The target is the crossover junction endodeoxyribonuclease RuvC.

Target sequence: MNKPIRILGIDPAIRKMGYGIVESNGDSVQLISYGVINGNGNDQVRRLRQLYDGLFEIVQKYVPEQVAMESVIFVQNRKTAIDMGAARGVALLLFSLKDLPVFEYSPRTVKIAATGRGSARKEQVSFMVRAILSLNYSPPADAADALAVALAHVHNLWNVRKGYDFIS

Starting nanobody, numbered sequentially along the chain: QWQLVESGGGLVQAGGSLRLSCTASGFTLSSYHVGWYRQTAGNEREWVAFITIGDGTNYADSVKGRFTISRDNAKNTVYLQMNSLKPEDTAVYYCATYRPGRVLPGSWGQGTPVTVSS

Predicted starting complex, target first:
């Protein structure tokens, strides 16, 4: 019996950072927690501190072993790109300080893992996340995105270990 | 032996209808989420319709309003009713099962081809 691995999925953003925590044993996955960390106020410096503190509390409480994040491919708005980079930097610093390995997945890879389709819409990804994790309630959108990233990581861990392409 | 068998495919004129069946043997389909997928040669598999254990449904935008997924537990079968068919619906259609708490499908069928002529 393989030892379960606890995975933290992250959807970084300066105002709301989604998180999802699952435990994986092979292709088996169990929901541990999910939510949103809010960066309140109009001051970027304060929002970044609040995101760091909130994420620190999540890591302390749930003690994940691995982190999954979505890759940044293209951001059209310059201000949004700077804000996203700042939020990602805060998260990465924390994970580095905690010696947590971070794995990145493209938006296309996340969609393929959830639905089998790289062009899936967000609502279809969210639907599959709920089905796979047996959620009775819809999580907030940011948390659903973070859970999808965590599930992509479970998919990757399973595929590497098995060397297996059942869906193709 | 666990098997999924798709049936009901064929040739149909644009605007017509077909009903696909996904029948399980060796296991109880009502304990699984079931998805319908389709694939054309050289392309990635497209998610089409999905039904949960609790009968929640979801559809790809390209088929919403035209296709209906349903479950008949007495026959151990999931159906895909396809109405107002278009030439772009031409594909091999597959069903797959998902067990809750697993990230990969448990079983796939061999597929049933659908051709929609203009």
């Amino acid at each position: 019996m393989n030892k379960p691995i606890r995975i933290l999925g992250i959807d970084p953003a300066i105002r709301k950072m989604g998180y999802g925590i699952v435990e994986s044993n092979g292709d088996s996955v169990q929901l541990i927690s999910y939510g949103v960390i809010n960066g309140n106020g109009n001051d970027q410096v304060r929002r970044l501190r609040q995101l760091y503190d909130g994420l620190f509390e999540i890591v302390q409480k749930y003690v994940p072993e691995q982190v999954a994040m979505e890759s940044v491919i293209f951001v059209q708005n310059r201000k949004t790109a700077i804000d996203m980079g700042a939020a990602r930097g805060v998260a990465l610093l924390l994970f580095s300080l905690k010696d947590l390995p971070v794995f990145e997945y493209s938006p296309r890879t996340v969609k393929i893992a959830a639905t089998g389709r790289g062009s899936a819409r967000k609502e279809q990804v969210s639907f599959m996340v709920r089905a796979i994790l047996s959620l009775n309630y819809s999580p907030p959108a940011d948390a659903a995105d973070a859970l999808a990233v965590a599930l992509a990581h479970v998919h990757n861990l399973w595929n590497v270990r098995k060397g297996y392409d059942f869906i193709s | 032996q666990w098997q999924l068998v798709e049936s009901g495919g064929g040739l149909v004129q644009a605007g017509g209808s077909l009903r696909l069946s996904c029948t399980a043997s060796g296991f109880t389909l009502s304990s699984y989420h079931v998805g319908w997928y389709r694939q054309t040669a050289g392309n990635e598999r497209e998610w089409v319709a999905f039904i949960t254990i609790g009968d929640g449904t979801n559809y790809a935008d390209s088929v919403k309003g035209r296709f209906t997924i349903s479950r008949d537990n007495a026959k151990n079968t999931v159906y895909l009713q396809m109405n107002s068919l278009k030439p772009e619906d031409t594909a091999v259609y597959y069903c797959a099962t998902y067990r809750p708490g697993r990230v990969l499908p448990g079983s796939w069928g061999q597929g049933t081809p659908v051709t929609v002529s203009s």

All structures and binding effects here are computed predictions, not measurements.

## Candidate 1: positions 101 and 104

What do G101N and L104T do in the nanobody's CDR3 loop?

Prediction: The candidate ranks higher than the start and becomes the baseline. N101 keeps glycine's backbone hydrogen bonds with target V29 and I132, while its side chain adds bonds to S134 and the V29 backbone. T104 trades leucine's packing against target H155 and W158 for a hydrogen bond to D27. Either mutation could account for the gain.

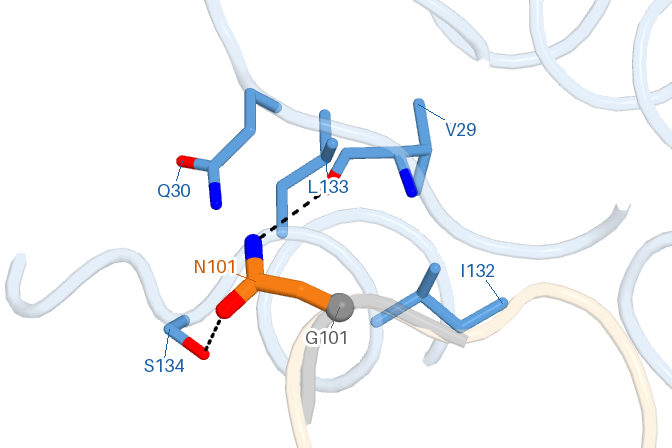
G101N beside target V29, I132 and S134, with the old residue in gray, the new one in orange and the target in blue. Each close-up shows one of several predicted models, with close polar atoms joined by dashes; only those that persist from model to model count as bonds in the text.

## Candidate 2: positions 100 and 102

How does CDR3 respond to P100R with R102L?

Prediction: Binding is far less likely, by the model, which finds no reliable placement for the nanobody. In the baseline, P100 only grazes target I132 and S134, while R102 lies against D27 and S28 and forms a salt bridge with D27. Losing that charge pair, proline's rigidity or both may be responsible.

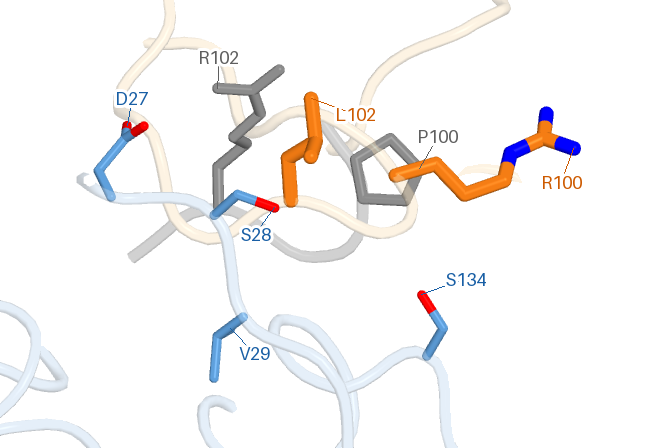
P100R and R102L, overlaid on the baseline pose, near target D27, S28, V29 and S134.

## Candidate 3: position 98

What happens when Y98W enlarges an aromatic side chain in CDR3?

Prediction: Modelled binding is stronger, and W98 joins the baseline. Tyrosine rests against target M128, whereas tryptophan reaches both M128 and I132. Its broader ring probably covers more of this hydrophobic helix surface.

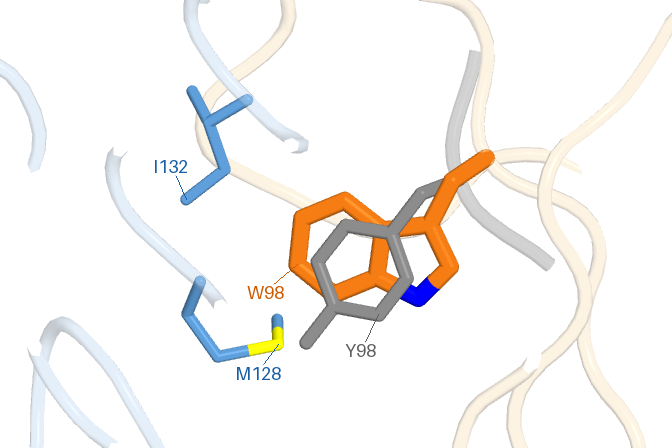
Y98W beside target M128 and I132.

## Candidate 4: positions 58 and 101

How does N58A in CDR2 fare alongside the reversal N101G?

Prediction: The pair underperforms in silico. A58 still touches target F127 but loses asparagine's hydrogen bond to E123. G101 keeps its backbone bonds but has no side chain to offer target V29 or S134. Binder E46 gains packing against target R117, apparently too little to offset the lost polar contacts.

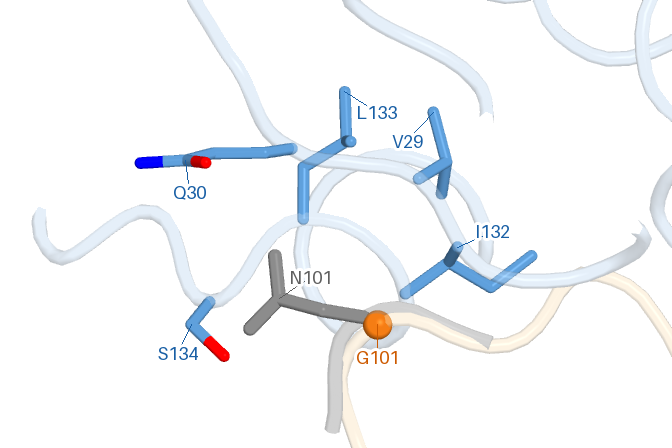
N101G near target V29, I132 and S134.

## Candidate 5: positions 98 and 101

What if W98L removes a ring from CDR3 while N101Y adds one?

Prediction: This candidate ranks far lower, with no dependable bound structure. Leucine may cover target M128 and I132 less well than tryptophan, and tyrosine may not fit where asparagine bonds to V29 and S134. The two effects cannot be separated here.

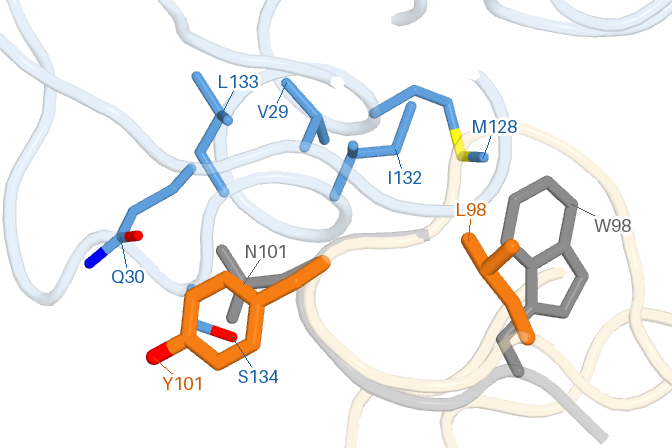
W98L and N101Y with target V29, M128, I132 and S134.

## Candidate 6: position 103

What does V103Y, further along CDR3, change?

Prediction: The nanobody is much less likely to bind, by the model, and its position on the target becomes uncertain. V103 nestles among target D27, V29, V154 and H155, with a backbone hydrogen bond to D27. Tyrosine is plausibly too large for that space.

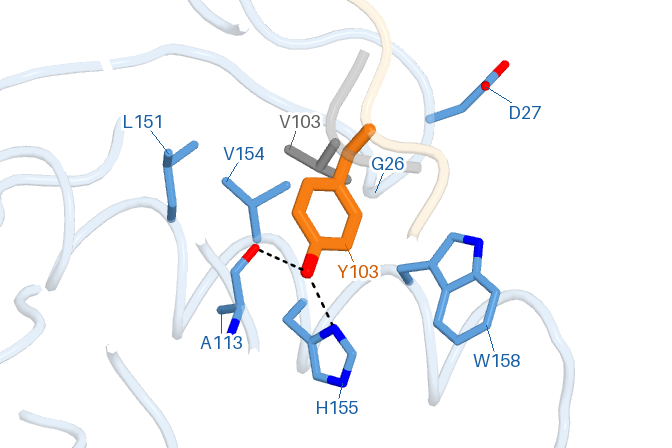
V103Y among target D27, V154, H155 and W158.

## Candidate 7: position 103 again

And V103I at the same site?

Prediction: The ranking is about the same, so the baseline keeps valine. Isoleucine preserves valine's contacts, reaches target W158 and adds a backbone hydrogen bond to H155. The site seems to tolerate a slightly larger branched side chain, though the extra contacts bring no clear benefit.

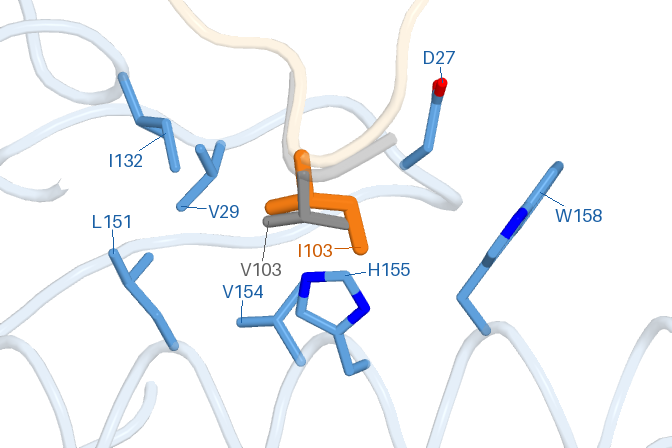
V103I among target D27, V29, V154, H155 and W158.

## Candidate 8: position 33

How does H33M play out in CDR1?

Prediction: Computed binding is weaker. Both side chains touch target A131, but only histidine hydrogen-bonds to its backbone. That suggests the spot rewards a polar partner as well as packing.

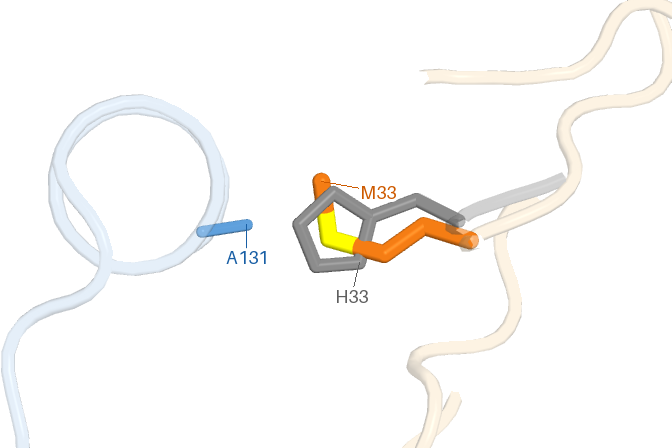
H33M beside target A131.

## Candidate 9: positions 50 and 100

What comes of pairing F50L in CDR2 with P100T in CDR3?

Prediction: The pair underperforms badly in silico, and no convincing complex emerges. In the baseline, F50 sits against target F127 and M128, while P100 only skims I132 and S134. Leucine may leave the hydrophobic patch underfilled, or threonine may loosen the loop.

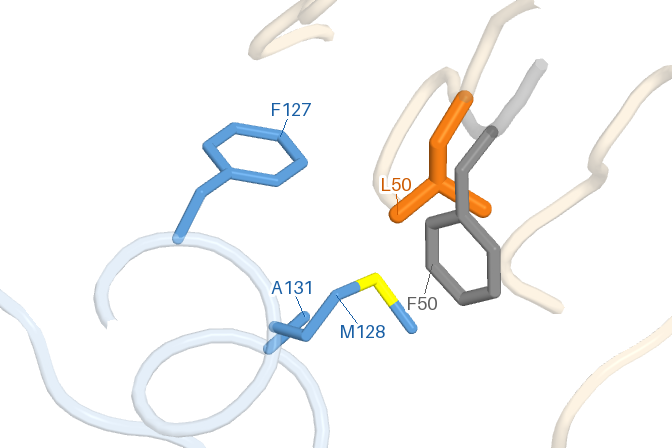
F50L near target F127, M128 and A131.

## Candidate 10: positions 58 and 98

How do two leucines, N58L and W98L, compare with the baseline?

Prediction: They rank lower. L58 leans on target Q124 and F127 but cannot hydrogen-bond to E123. L98 loses target M128 and scarcely reaches I132. Either loss could matter, even though binder E46 gains contact with target R117.

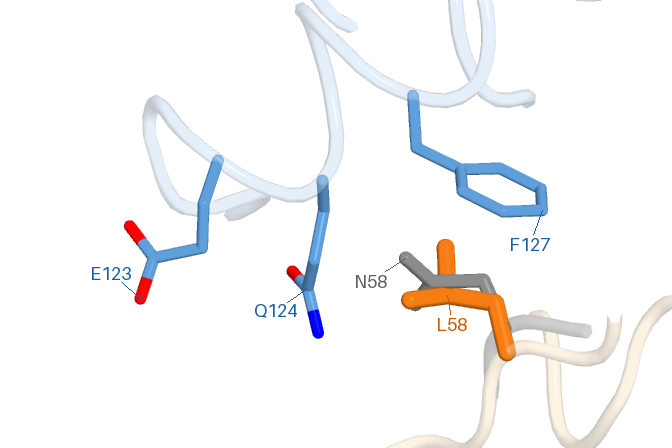
N58L beside target E123, Q124 and F127.

## Candidate 11: position 102

What does R102L do on its own?

Prediction: It is expected to destabilize the complex. Leucine still lies against target D27 and S28, but the salt bridge to D27 disappears, probably leaving that acid with a poorly matched neighbor. New framework contacts, from binder E44 to target R108 and binder E46 to target R117, do not make up the difference.

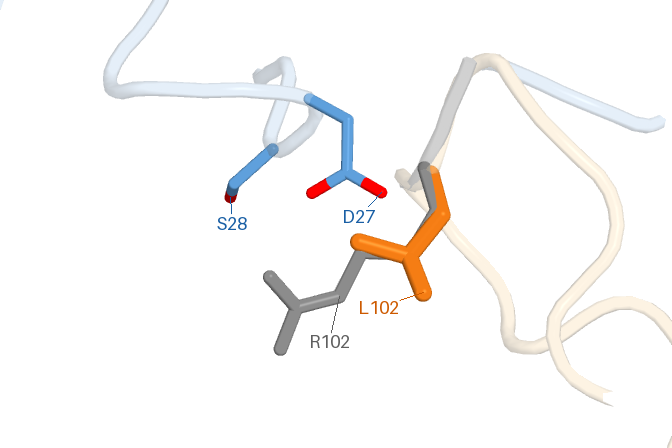
R102L beside target D27 and S28.

## Candidate 12: position 101

What is the effect of N101M alone?

Prediction: Modelled binding is much weaker. Methionine retains the backbone bonds with target V29 and I132 and touches L133, but gives up the side-chain bonds to V29 and S134. With nothing else mutated, this is the clearest sign that asparagine's small polar amide matters here.

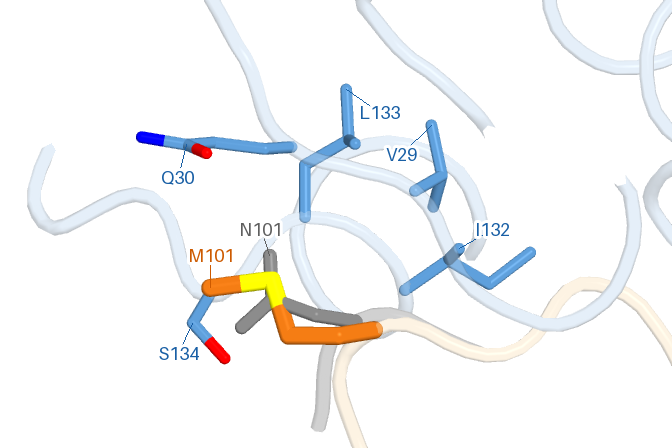
N101M near target V29, I132, L133 and S134.

## Candidate 13: positions 33 and 102

What if H33L and R102F make CDR1 and CDR3 more hydrophobic?

Prediction: Binding is less likely, by the model. L33 touches target A131 without histidine's hydrogen bond, and F102 touches D27 and S28 without arginine's salt bridge. Contacts also shift elsewhere: binder Y37, E44 and W47 gain interactions, while binder E46 and Y59 lose their bonds to target R117 and Q124. The result fits the earlier single mutations, where packing alone seems insufficient.

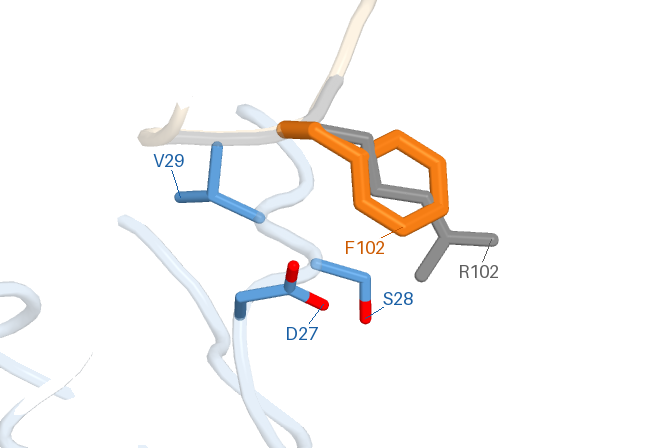
R102F beside target D27, S28 and V29.

## Candidate 14: positions 59 and 101

Where does Y59S in CDR2, combined with N101F, land?

Prediction: It ranks below the baseline. S59 keeps the backbone hydrogen bond to target Q124. F101 holds its backbone bonds but swaps asparagine's side-chain bonds for packing against target L133 and S134. Nearby, binder V103 loses its hold on target D27 and V29, which hints that the bulky ring displaces the loop.

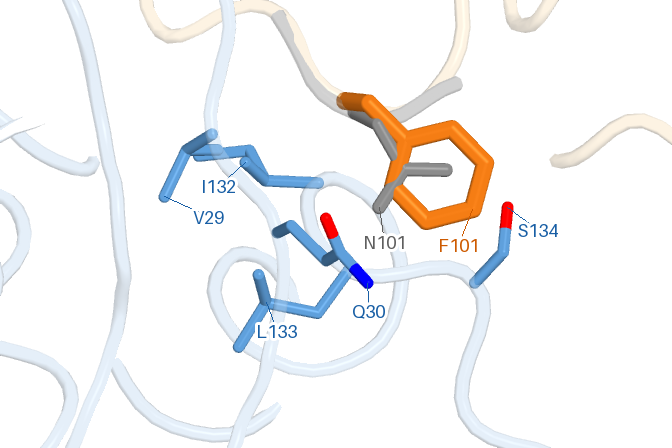
N101F near target V29, I132, L133 and S134.

## Candidate 15: position 58

What happens when N58G removes a CDR2 side chain?

Prediction: The candidate underperforms in silico. Glycine loses the hydrogen bond to target E123 and most of the contact with F127, and it may also make the backbone more flexible. Binder Y37, E44 and W47 pick up contacts elsewhere without compensating.

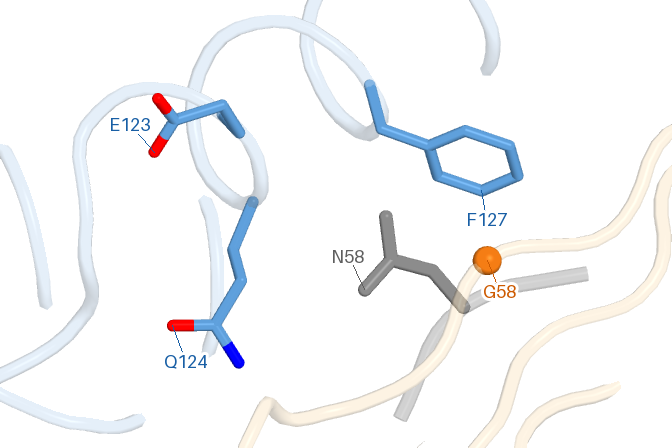
N58G near target E123, Q124 and F127.

## Candidate 16: positions 56 and 106

What about two glycine replacements, G56S in CDR2 and G106S in CDR3?

Prediction: Together they outperform the baseline in silico, and both are carried forward. The contacts do not explain why. Before and after, binder position 56 only brushes target F127, and position 106 makes no lasting contact with the target.

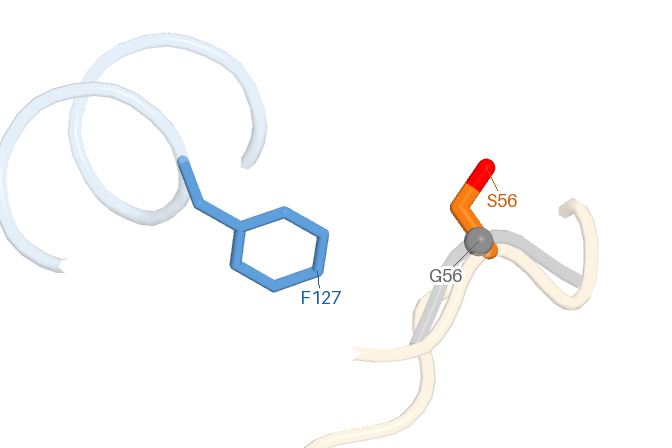
G56S near target F127.

## Candidate 17: positions 98 and 101

How does CDR3 take W98M with N101E?

Prediction: The pair is expected to destabilize the complex greatly. M98 makes only glancing contact with target M128 and I132. E101 keeps the backbone bonds but loses the side-chain bonds to target V29 and S134. Unlike asparagine, charged glutamate cannot donate a side-chain hydrogen bond, which may compound the lost packing.

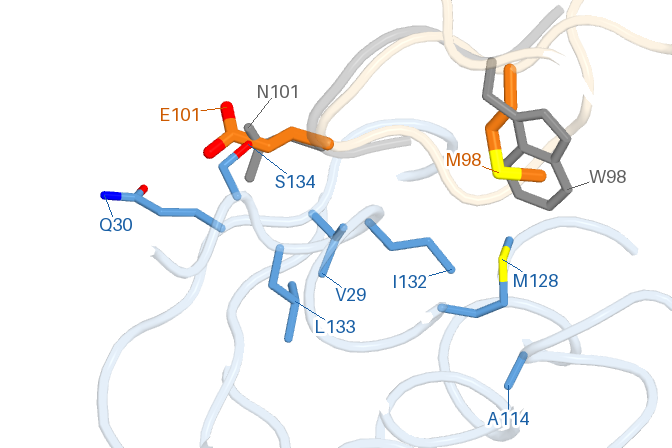
W98M and N101E with target V29, M128, I132 and S134.

## Candidate 18: positions 102 and 106

What follows from R102S and S106H in CDR3?

Prediction: Computed binding is essentially unchanged, and the baseline stays. S102 replaces arginine's salt bridge and other contacts at target D27 and S28 with a hydrogen bond to D27. H106, like serine, has no consistent target contact. A neutral polar partner for D27 may therefore be enough, although S106H could be masking a cost.

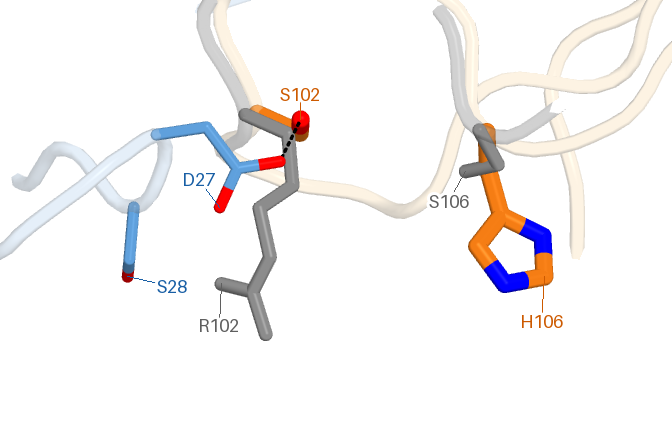
R102S and S106H, with target D27 and S28.

## What the predictions favor

The best design is candidate 16, which carries G56S, Y98W, G101N, L104T and G106S. It ranks far higher than the start, and its interface is predicted with confidence.

Its sequence: QWQLVESGGGLVQAGGSLRLSCTASGFTLSSYHVGWYRQTAGNEREWVAFITIGDSTNYADSVKGRFTISRDNAKNTVYLQMNSLKPEDTAVYYCATWRPNRVTPSSWGQGTPVTVSS

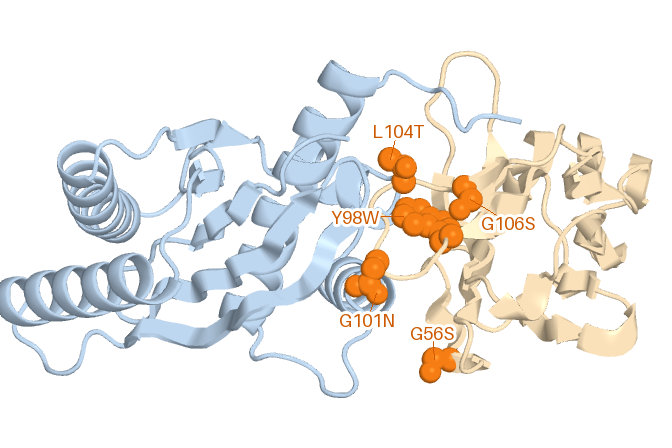
The whole complex, with the target in pale blue, the binder in pale orange and side chains that differ from the start as orange spheres.

Against the target's helical patch of F127, M128 and I132, the predictions favor broad aromatic side chains. Tryptophan is the best residue tried at binder position 98, with F50 and W47 covering adjacent surface. Around them, binder E44 and D61 form salt bridges with target R108 and R121, though no candidate tests those pairs.

Elsewhere, the model prefers polar partners: asparagine at binder position 101 for target V29 and S134, histidine at 33 for the target's A131 backbone, and arginine, or possibly serine, at 102 for target D27. Asparagine is also favored at 58, although its bond to target E123 is absent from the best design's model, so that bond may not be the whole reason. Binder position 103 suits a compact branched residue, valine or isoleucine.

The predictions argue against hydrophobic replacements at those polar positions and against tyrosine at 103. Smaller side chains at 50 or 98 and substitutions for P100 also warrant caution, though that evidence comes only from paired mutations.